Q: What is the target, and where does the binder sit on it?

A: It is a STAS/SEC14 domain-containing protein from Thalassovita. The binder, a nanobody, sits against two helical stretches and the loops that follow them.

Q: Here is the target sequence: MTVSFKILAKEDIVYFRYSGHIRAGETKALLAELTVDPDYHPKLQQLADFTEVISVELDYAKAMQAMRTTLAELKQVDYPPTPIYLAPTDVAMSFAKMICHLWDGLPMPQPIICETTDEALRFLDDPDGTLRQVISSPLLH

And here is the starting nanobody: EVQLVESGGGLVQTGDSLRLSCAASGSNIDLYDNAWFRQAPGKQRELVARVFKDGTTNYADFAKVRFTISRDTAKQTVYLQMSSLRPEDTAVYYCAVGSIFSKYWGQGTQVTVSS

In silico complex, binder last:
Amino acid sequence: MTVSFKILAKEDIVYFRYSGHIRAGETKALLAELTVDPDYHPKLQQLADFTEVISVELDYAKAMQAMRTTLAELKQVDYPPTPIYLAPTDVAMSFAKMICHLWDGLPMPQPIICETTDEALRFLDDPDGTLRQVISSPLLH
Amino acid sequence: EVQLVESGGGLVQTGDSLRLSCAASGSNIDLYDNAWFRQAPGKQRELVARVFKDGTTNYADFAKVRFTISRDTAKQTVYLQMSSLRPEDTAVYYCAVGSIFSKYWGQGTQVTVSS
Repeated sequence: MTVSFKILAKEDIVYFRYSGHIRAGETKALLAELTVDPDYHPKLQQLADFTEVISVELDYAKAMQAMRTTLAELKQVDYPPTPIYLAPTDVAMSFAKMICHLWDGLPMPQPIICETTDEALRFLDDPDGTLRQVISSPLLH
Repeated sequence: EVQLVESGGGLVQTGDSLRLSCAASGSNIDLYDNAWFRQAPGKQRELVARVFKDGTTNYADFAKVRFTISRDTAKQTVYLQMSSLRPEDTAVYYCAVGSIFSKYWGQGTQVTVSS
């Protein structure tokens, strides 16, 4: 409900939309669905859209720290390209920065935080405008 | 490094049962979510069943009653038990092992269900 994703397999992009009152349990459930999606692979370009974030659960960052433990246990990790975050509001920016800190001290690429859709799209391969259309759509399906 | 080899496919009759195996090497499958997918000719690959790292399971609607996913940690093998097979189950079946940080696929095993 508060987070959803769409994989654009031809463009090699996964788009995440966060909206409303963000809770760790819903984010974990979404990530679990992502890992078994047939089009998902860790090397997908990522755009995380925080435009519609209203608030974040008090202990969200703490609840998400379990992912660091999972990373440490894996023998092989396919790190993604530099993720792109879209954060046009103060709340979205605060959330984007908090998410960046979840990975502090790990060999993960630091995300690029953008304040506009046009800025974000400059970092992504979207020659047919498919991602721009998805960003503008009220439903991810 | 992680390698997945499916086996157990073949030609069977409607109503038959079949057990697919996915032997894993190079890592401990308990650290990952494990899944079976299938792809029929001309169709997109679709999820059949999955077992999450925590041991909970999830099935596609067509599989809920007829198929069971399991894993054997000692053998490092993921299984798909298929019962009451139908012609529409004809597909290449793929094993997948993954997390948000790593994902691996097997080469697939063909299952053909005749009338």

How are edits judged?

A: Structures and effects alike come from a model that predicts and rates the interface, with nothing measured in a lab. Each step edits the working design, the best so far, and is compared with it. Numbering runs sequentially along each chain and follows no antibody scheme.

Q: What does serine in place of Tyr104, in CDR3, do?

A: It scores below the starting design. The tyrosine only grazes target Gln76, yet with serine the model cannot place the binder reliably. So slight a contact does not explain the loss.

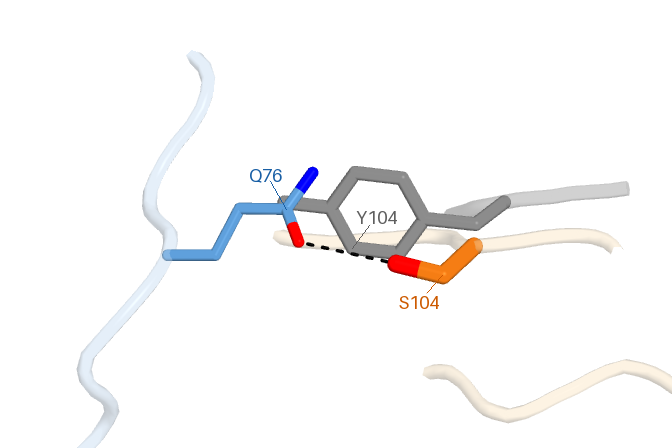
Serine (orange) in place of binder Tyr104 (gray), with target Gln76 (blue). Throughout, dashed lines are the polar contacts of just the one model drawn; the text goes by what most predictions agree on, which may be fewer bonds.

Q: And valine in place of Gly98, also in CDR3?

A: That is predicted to improve binding and enters the working design. Glycine has no steady contact, whereas valine rests against target Thr35, plausibly filling a small gap. Elsewhere, binder Leu47 meets target Val36, and binder Arg50 trades its salt bridge with target Glu33 for a hydrogen bond to the Ala32 backbone.

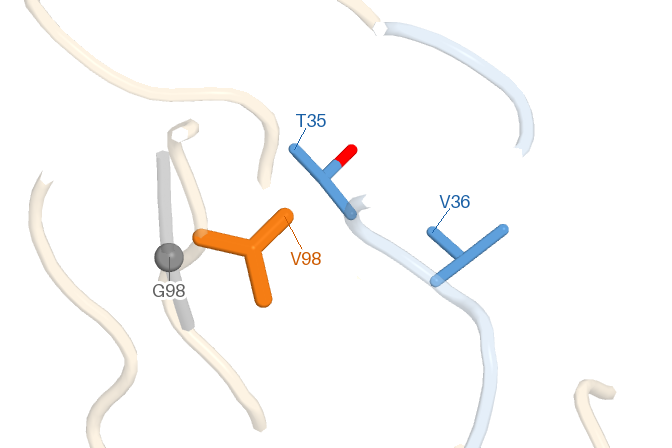
Valine in place of binder Gly98, with target Thr35 and Val36.

Q: What about phenylalanine in place of Tyr32, in CDR1?

A: It scores about level, so tyrosine stays. Without its hydroxyl, the ring shifts from target Leu74 to Glu73, while other contacts come and go. The hydroxyl seems dispensable here.

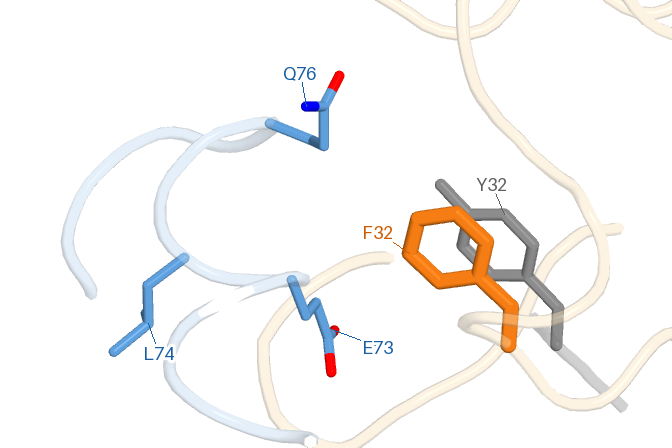
Phenylalanine in place of binder Tyr32, with target Glu73, Leu74 and Gln76.

Q: Next door, serine in place of Asp33?

A: This edit is predicted to impair binding and is dropped. The aspartate only brushes target Thr35, and serine has no steady partner. Binder Glu1 also loses a backbone hydrogen bond to target Gln76, but so it does in the previous, neutral step, leaving the cause unclear.

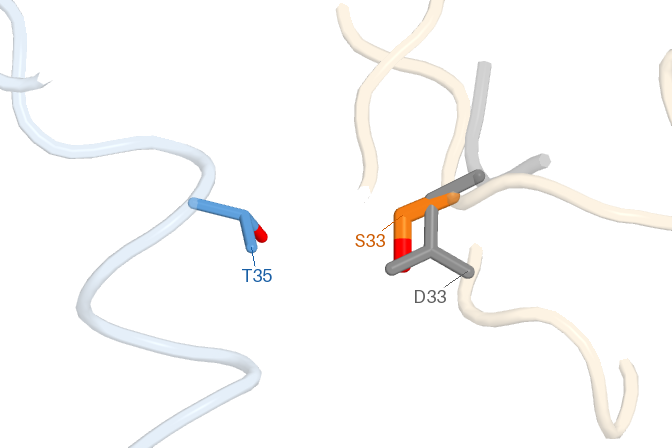
Serine in place of binder Asp33, with target Thr35.

Q: Back in CDR3, how does histidine in place of Val98 fare?

A: It scores far below the working design. Valine lies against target Thr35, while the histidine variant has no dependable pose. Since valine beats both glycine and histidine, the space probably suits a compact, nonpolar side chain.

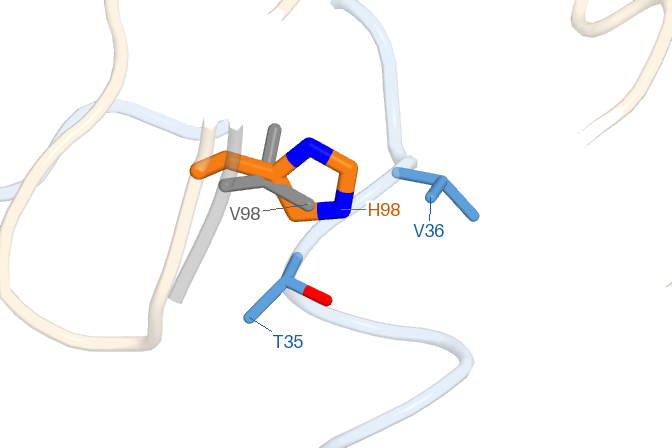
Histidine in place of binder Val98, with target Thr35 and Val36.

Q: And histidine in place of the binder's Leu31, in CDR1?

A: Predicted binding is essentially unchanged, and leucine stays. A nonpolar contact with target Leu74 gives way to a hydrogen bond to the backbone of target Glu73, apparently an even trade.

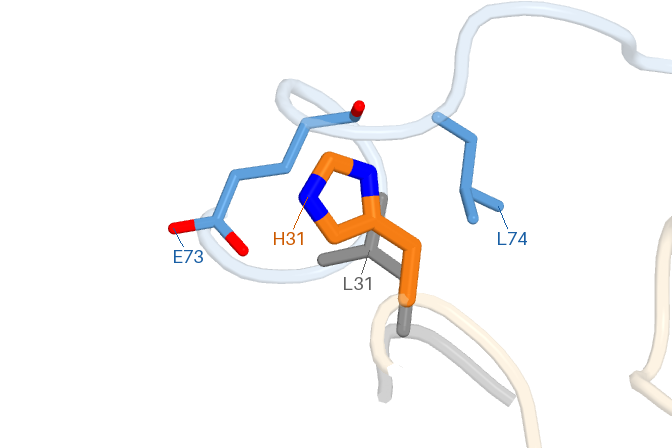
Histidine in place of binder Leu31, with target Glu73 and Leu74.

Q: What happens with phenylalanine in place of Ile100, in CDR3?

A: It scores above the working design and is carried forward alongside Val98. Isoleucine touches target Leu31 and Thr35. The ring nestles among target Leu31, Leu34, Tyr40 and Gln46, and the backbone hydrogen bond to Tyr40 survives. A larger, flat side chain probably fills this mostly nonpolar pocket better. Binder Tyr32, Ser99 and Ser102 also gain contacts with target Glu73, which may contribute.

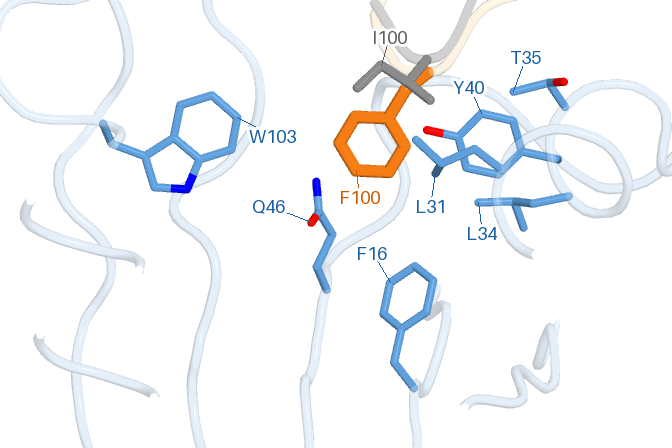
Phenylalanine in place of binder Ile100, with target residues including Leu31, Leu34, Thr35, Tyr40 and Gln46.

Q: How about alanine in place of Tyr32?

A: That scores below the working design. The ring now leans on target Glu73, whereas alanine makes no lasting contact, and binder Ser99 and Ser102 lose hydrogen bonds to that glutamate. With phenylalanine tolerated earlier, the ring seems to be the useful part.

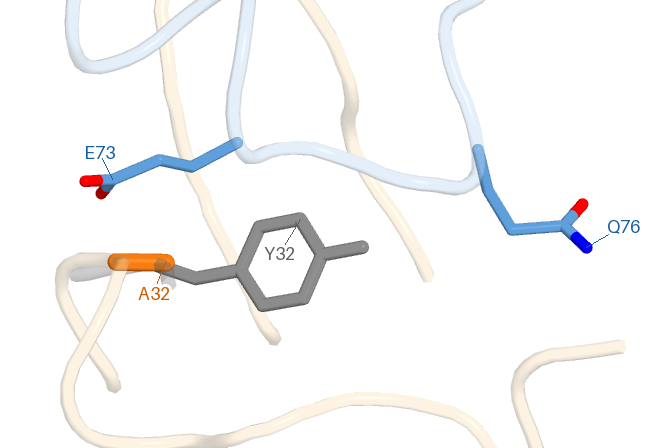
Alanine in place of binder Tyr32, with target Glu73 and Gln76.

Q: And aspartate in place of Ser99, in CDR3?

A: The model predicts impaired binding, so serine stays. Its hydrogen bond to target Glu73 is lost, and aspartate merely skims target Thr35 and Tyr40. A negative charge is likely a poor neighbour for the glutamate.

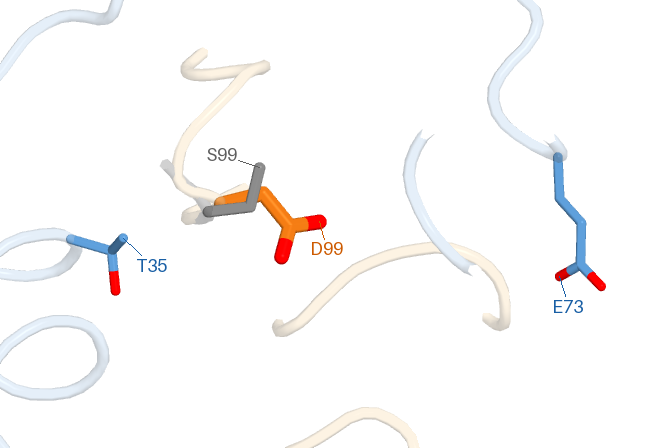
Aspartate in place of binder Ser99, with target Thr35 and Glu73.

Q: Further along that loop, isoleucine in place of Lys103?

A: It is predicted to impair binding severely. Lysine hydrogen-bonds to the backbone of target Thr35, Asp37 and Tyr40 and lies against Pro42. Isoleucine has no amino group to offer those carbonyls, which may be why no reliable pose emerges.

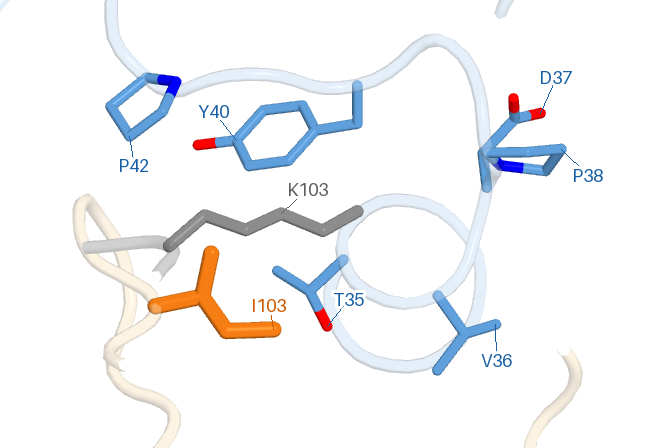
Isoleucine in place of binder Lys103, with target residues including Thr35, Asp37, Tyr40 and Pro42.

Q: In CDR2, what does tyrosine in place of Arg50 do?

A: This step scores far below the working design. Arginine lies along target Ala32 and Val36 and hydrogen-bonds to the Ala32 backbone. With tyrosine, the binder's placement is uncertain. A rigid ring presumably cannot reproduce arginine's flexible reach and polar tip.

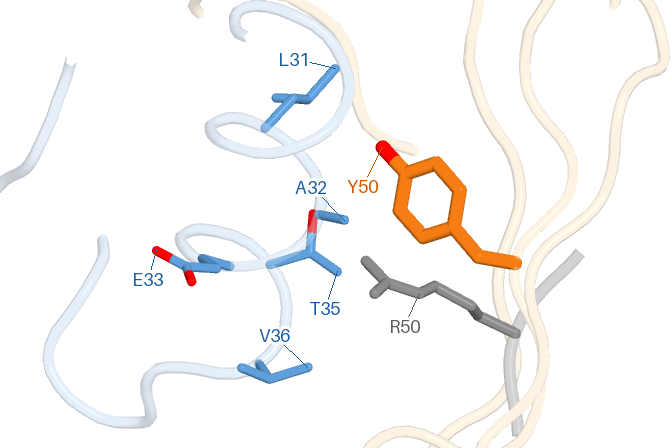
Tyrosine in place of binder Arg50, with target residues including Ala32, Thr35 and Val36.

Q: What about tyrosine in place of Ser99?

A: Predicted binding is greatly impaired. Serine bonds to target Glu73, and although tyrosine also carries a hydroxyl, the model settles on no trustworthy arrangement. The ring may be too bulky to put that group in the same spot.

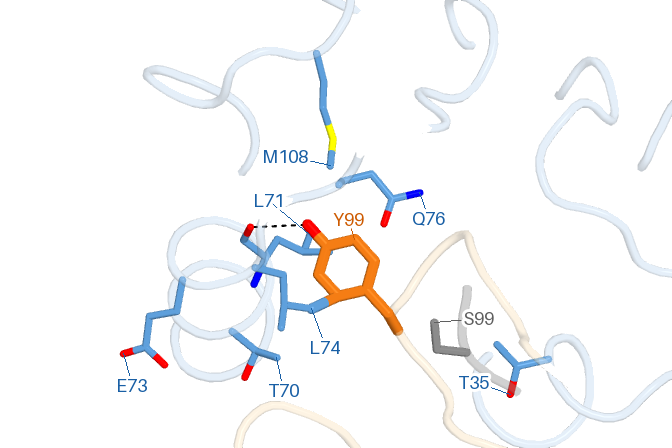
Tyrosine in place of binder Ser99, with target residues including Thr35, Glu73 and Leu74.

Q: And isoleucine in place of the binder's Leu31?

A: It scores above the working design and joins Val98 and Phe100. Leucine at this stage touches target Ala72, while isoleucine touches both Ala72 and Glu73, so branching nearer the backbone may fit this helix better. Binder Lys53 gains a salt bridge with target Glu73, and binder Arg50 a hydrogen bond to target Thr35. Some packing is lost, including that of binder Val98 on Thr35.

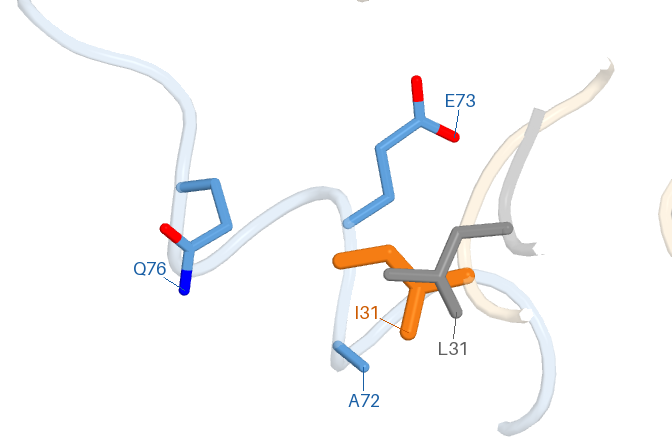
Isoleucine in place of binder Leu31, with target Ala72, Glu73 and Gln76.

Q: How does valine in place of Ser99 do?

A: It scores far below the working design. Valine's side chain cannot make serine's hydrogen bond to target Glu73, and the variant cannot be placed with confidence. Taken with aspartate and tyrosine, this suggests a need for something small, uncharged and able to donate a hydrogen bond.

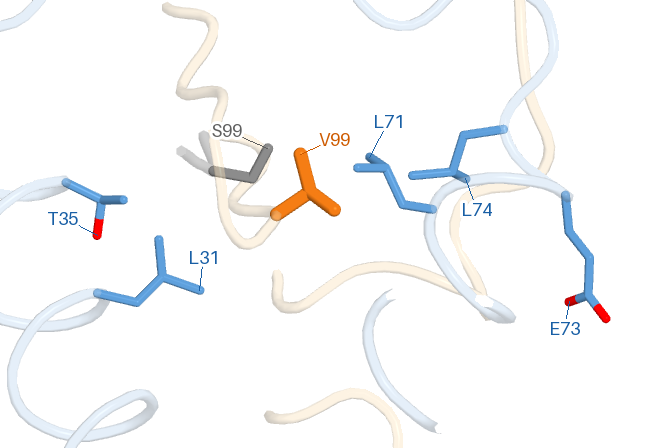
Valine in place of binder Ser99, with target residues including Thr35, Glu73 and Leu74.

Q: What about methionine in place of Arg50?

A: That is predicted to impair binding sharply. Arginine now hydrogen-bonds to target Thr35 as well as the Ala32 backbone, while methionine yields no credible pose. Methionine is long and flexible too, so what both it and tyrosine lack is probably the charged, hydrogen-bonding tip.

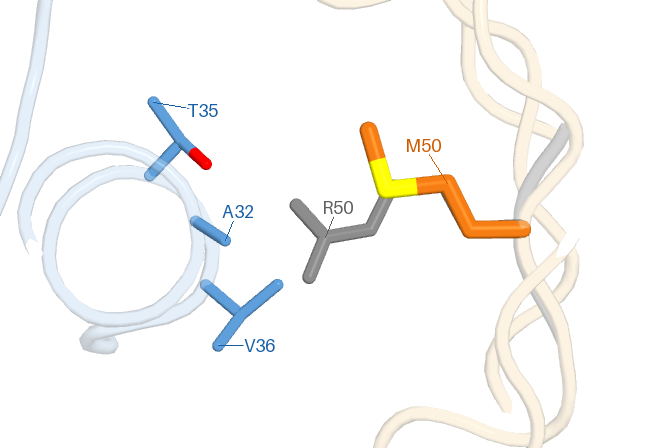
Methionine in place of binder Arg50, laid onto the earlier design's pose, with target Ala32, Thr35 and Val36.

Q: And tryptophan in place of Phe100?

A: It scores below the working design, so phenylalanine stays. Tryptophan keeps the contacts with target Leu31 and Gln46 and the backbone bond to Tyr40, and adds another hydrogen bond to Tyr40. However, it loses phenylalanine's current packing against target Phe16, Leu34 and Tyr40. The larger ring seems to fit the pocket less well.

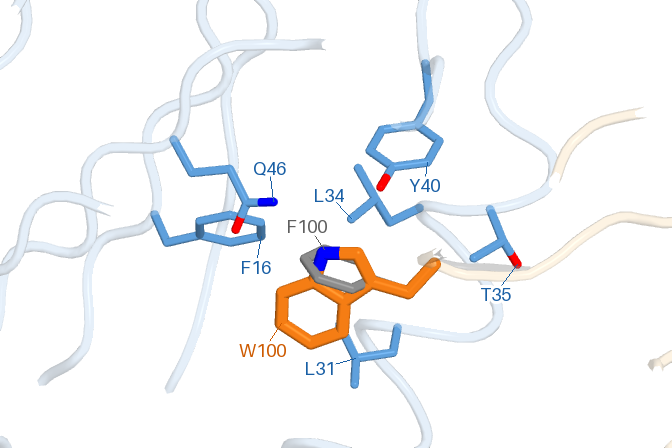
Tryptophan in place of binder Phe100, with target residues including Phe16, Leu31, Leu34, Tyr40 and Gln46.

Q: Which design comes out best overall?

A: The one with isoleucine in place of Leu31, valine in place of Gly98 and phenylalanine in place of Ile100. It scores far above the start, and its predicted interface is moderately confident.

Its sequence is: EVQLVESGGGLVQTGDSLRLSCAASGSNIDIYDNAWFRQAPGKQRELVARVFKDGTTNYADFAKVRFTISRDTAKQTVYLQMSSLRPEDTAVYYCAVVSFFSKYWGQGTQVTVSS

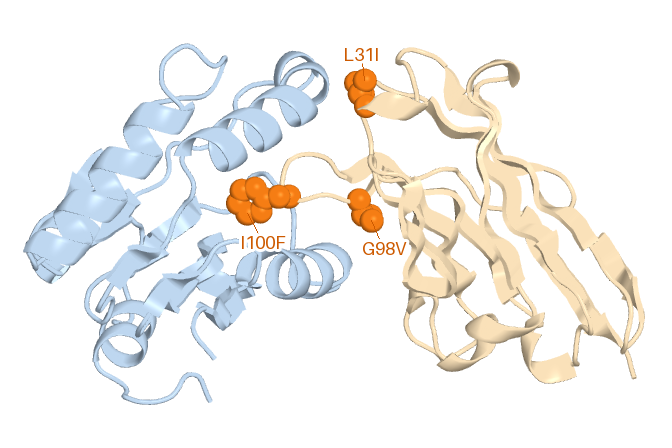
The whole final complex, with the target pale blue, the binder pale orange and the side chains that differ from the start as orange spheres.

Q: So what does this target want from a binder?

A: The predictions favor a CDR3 that pairs fitted nonpolar side chains with hydrogen-bond donors. Binder Phe100 fills the pocket of target Phe16, Leu31, Leu34, Tyr40 and Gln46, and compact valine suits binder position 98. Binder Phe101 lies against target Leu74, Trp103 and Met108, though no edit tests it. Around target Glu73, the favored binder residues are isoleucine at 31, an aromatic ring at 32 and serine at 99. Binder Arg50 and Lys103 supply long, positively charged donors to the target's backbone.

The predictions disfavor removing those donors, putting charge, bulk or a nonpolar group at binder position 99, and oversizing 98 or 100. They also disfavor alanine at 32 and serine at 33 or 104, even though Asp33 and Tyr104 hardly touch the target.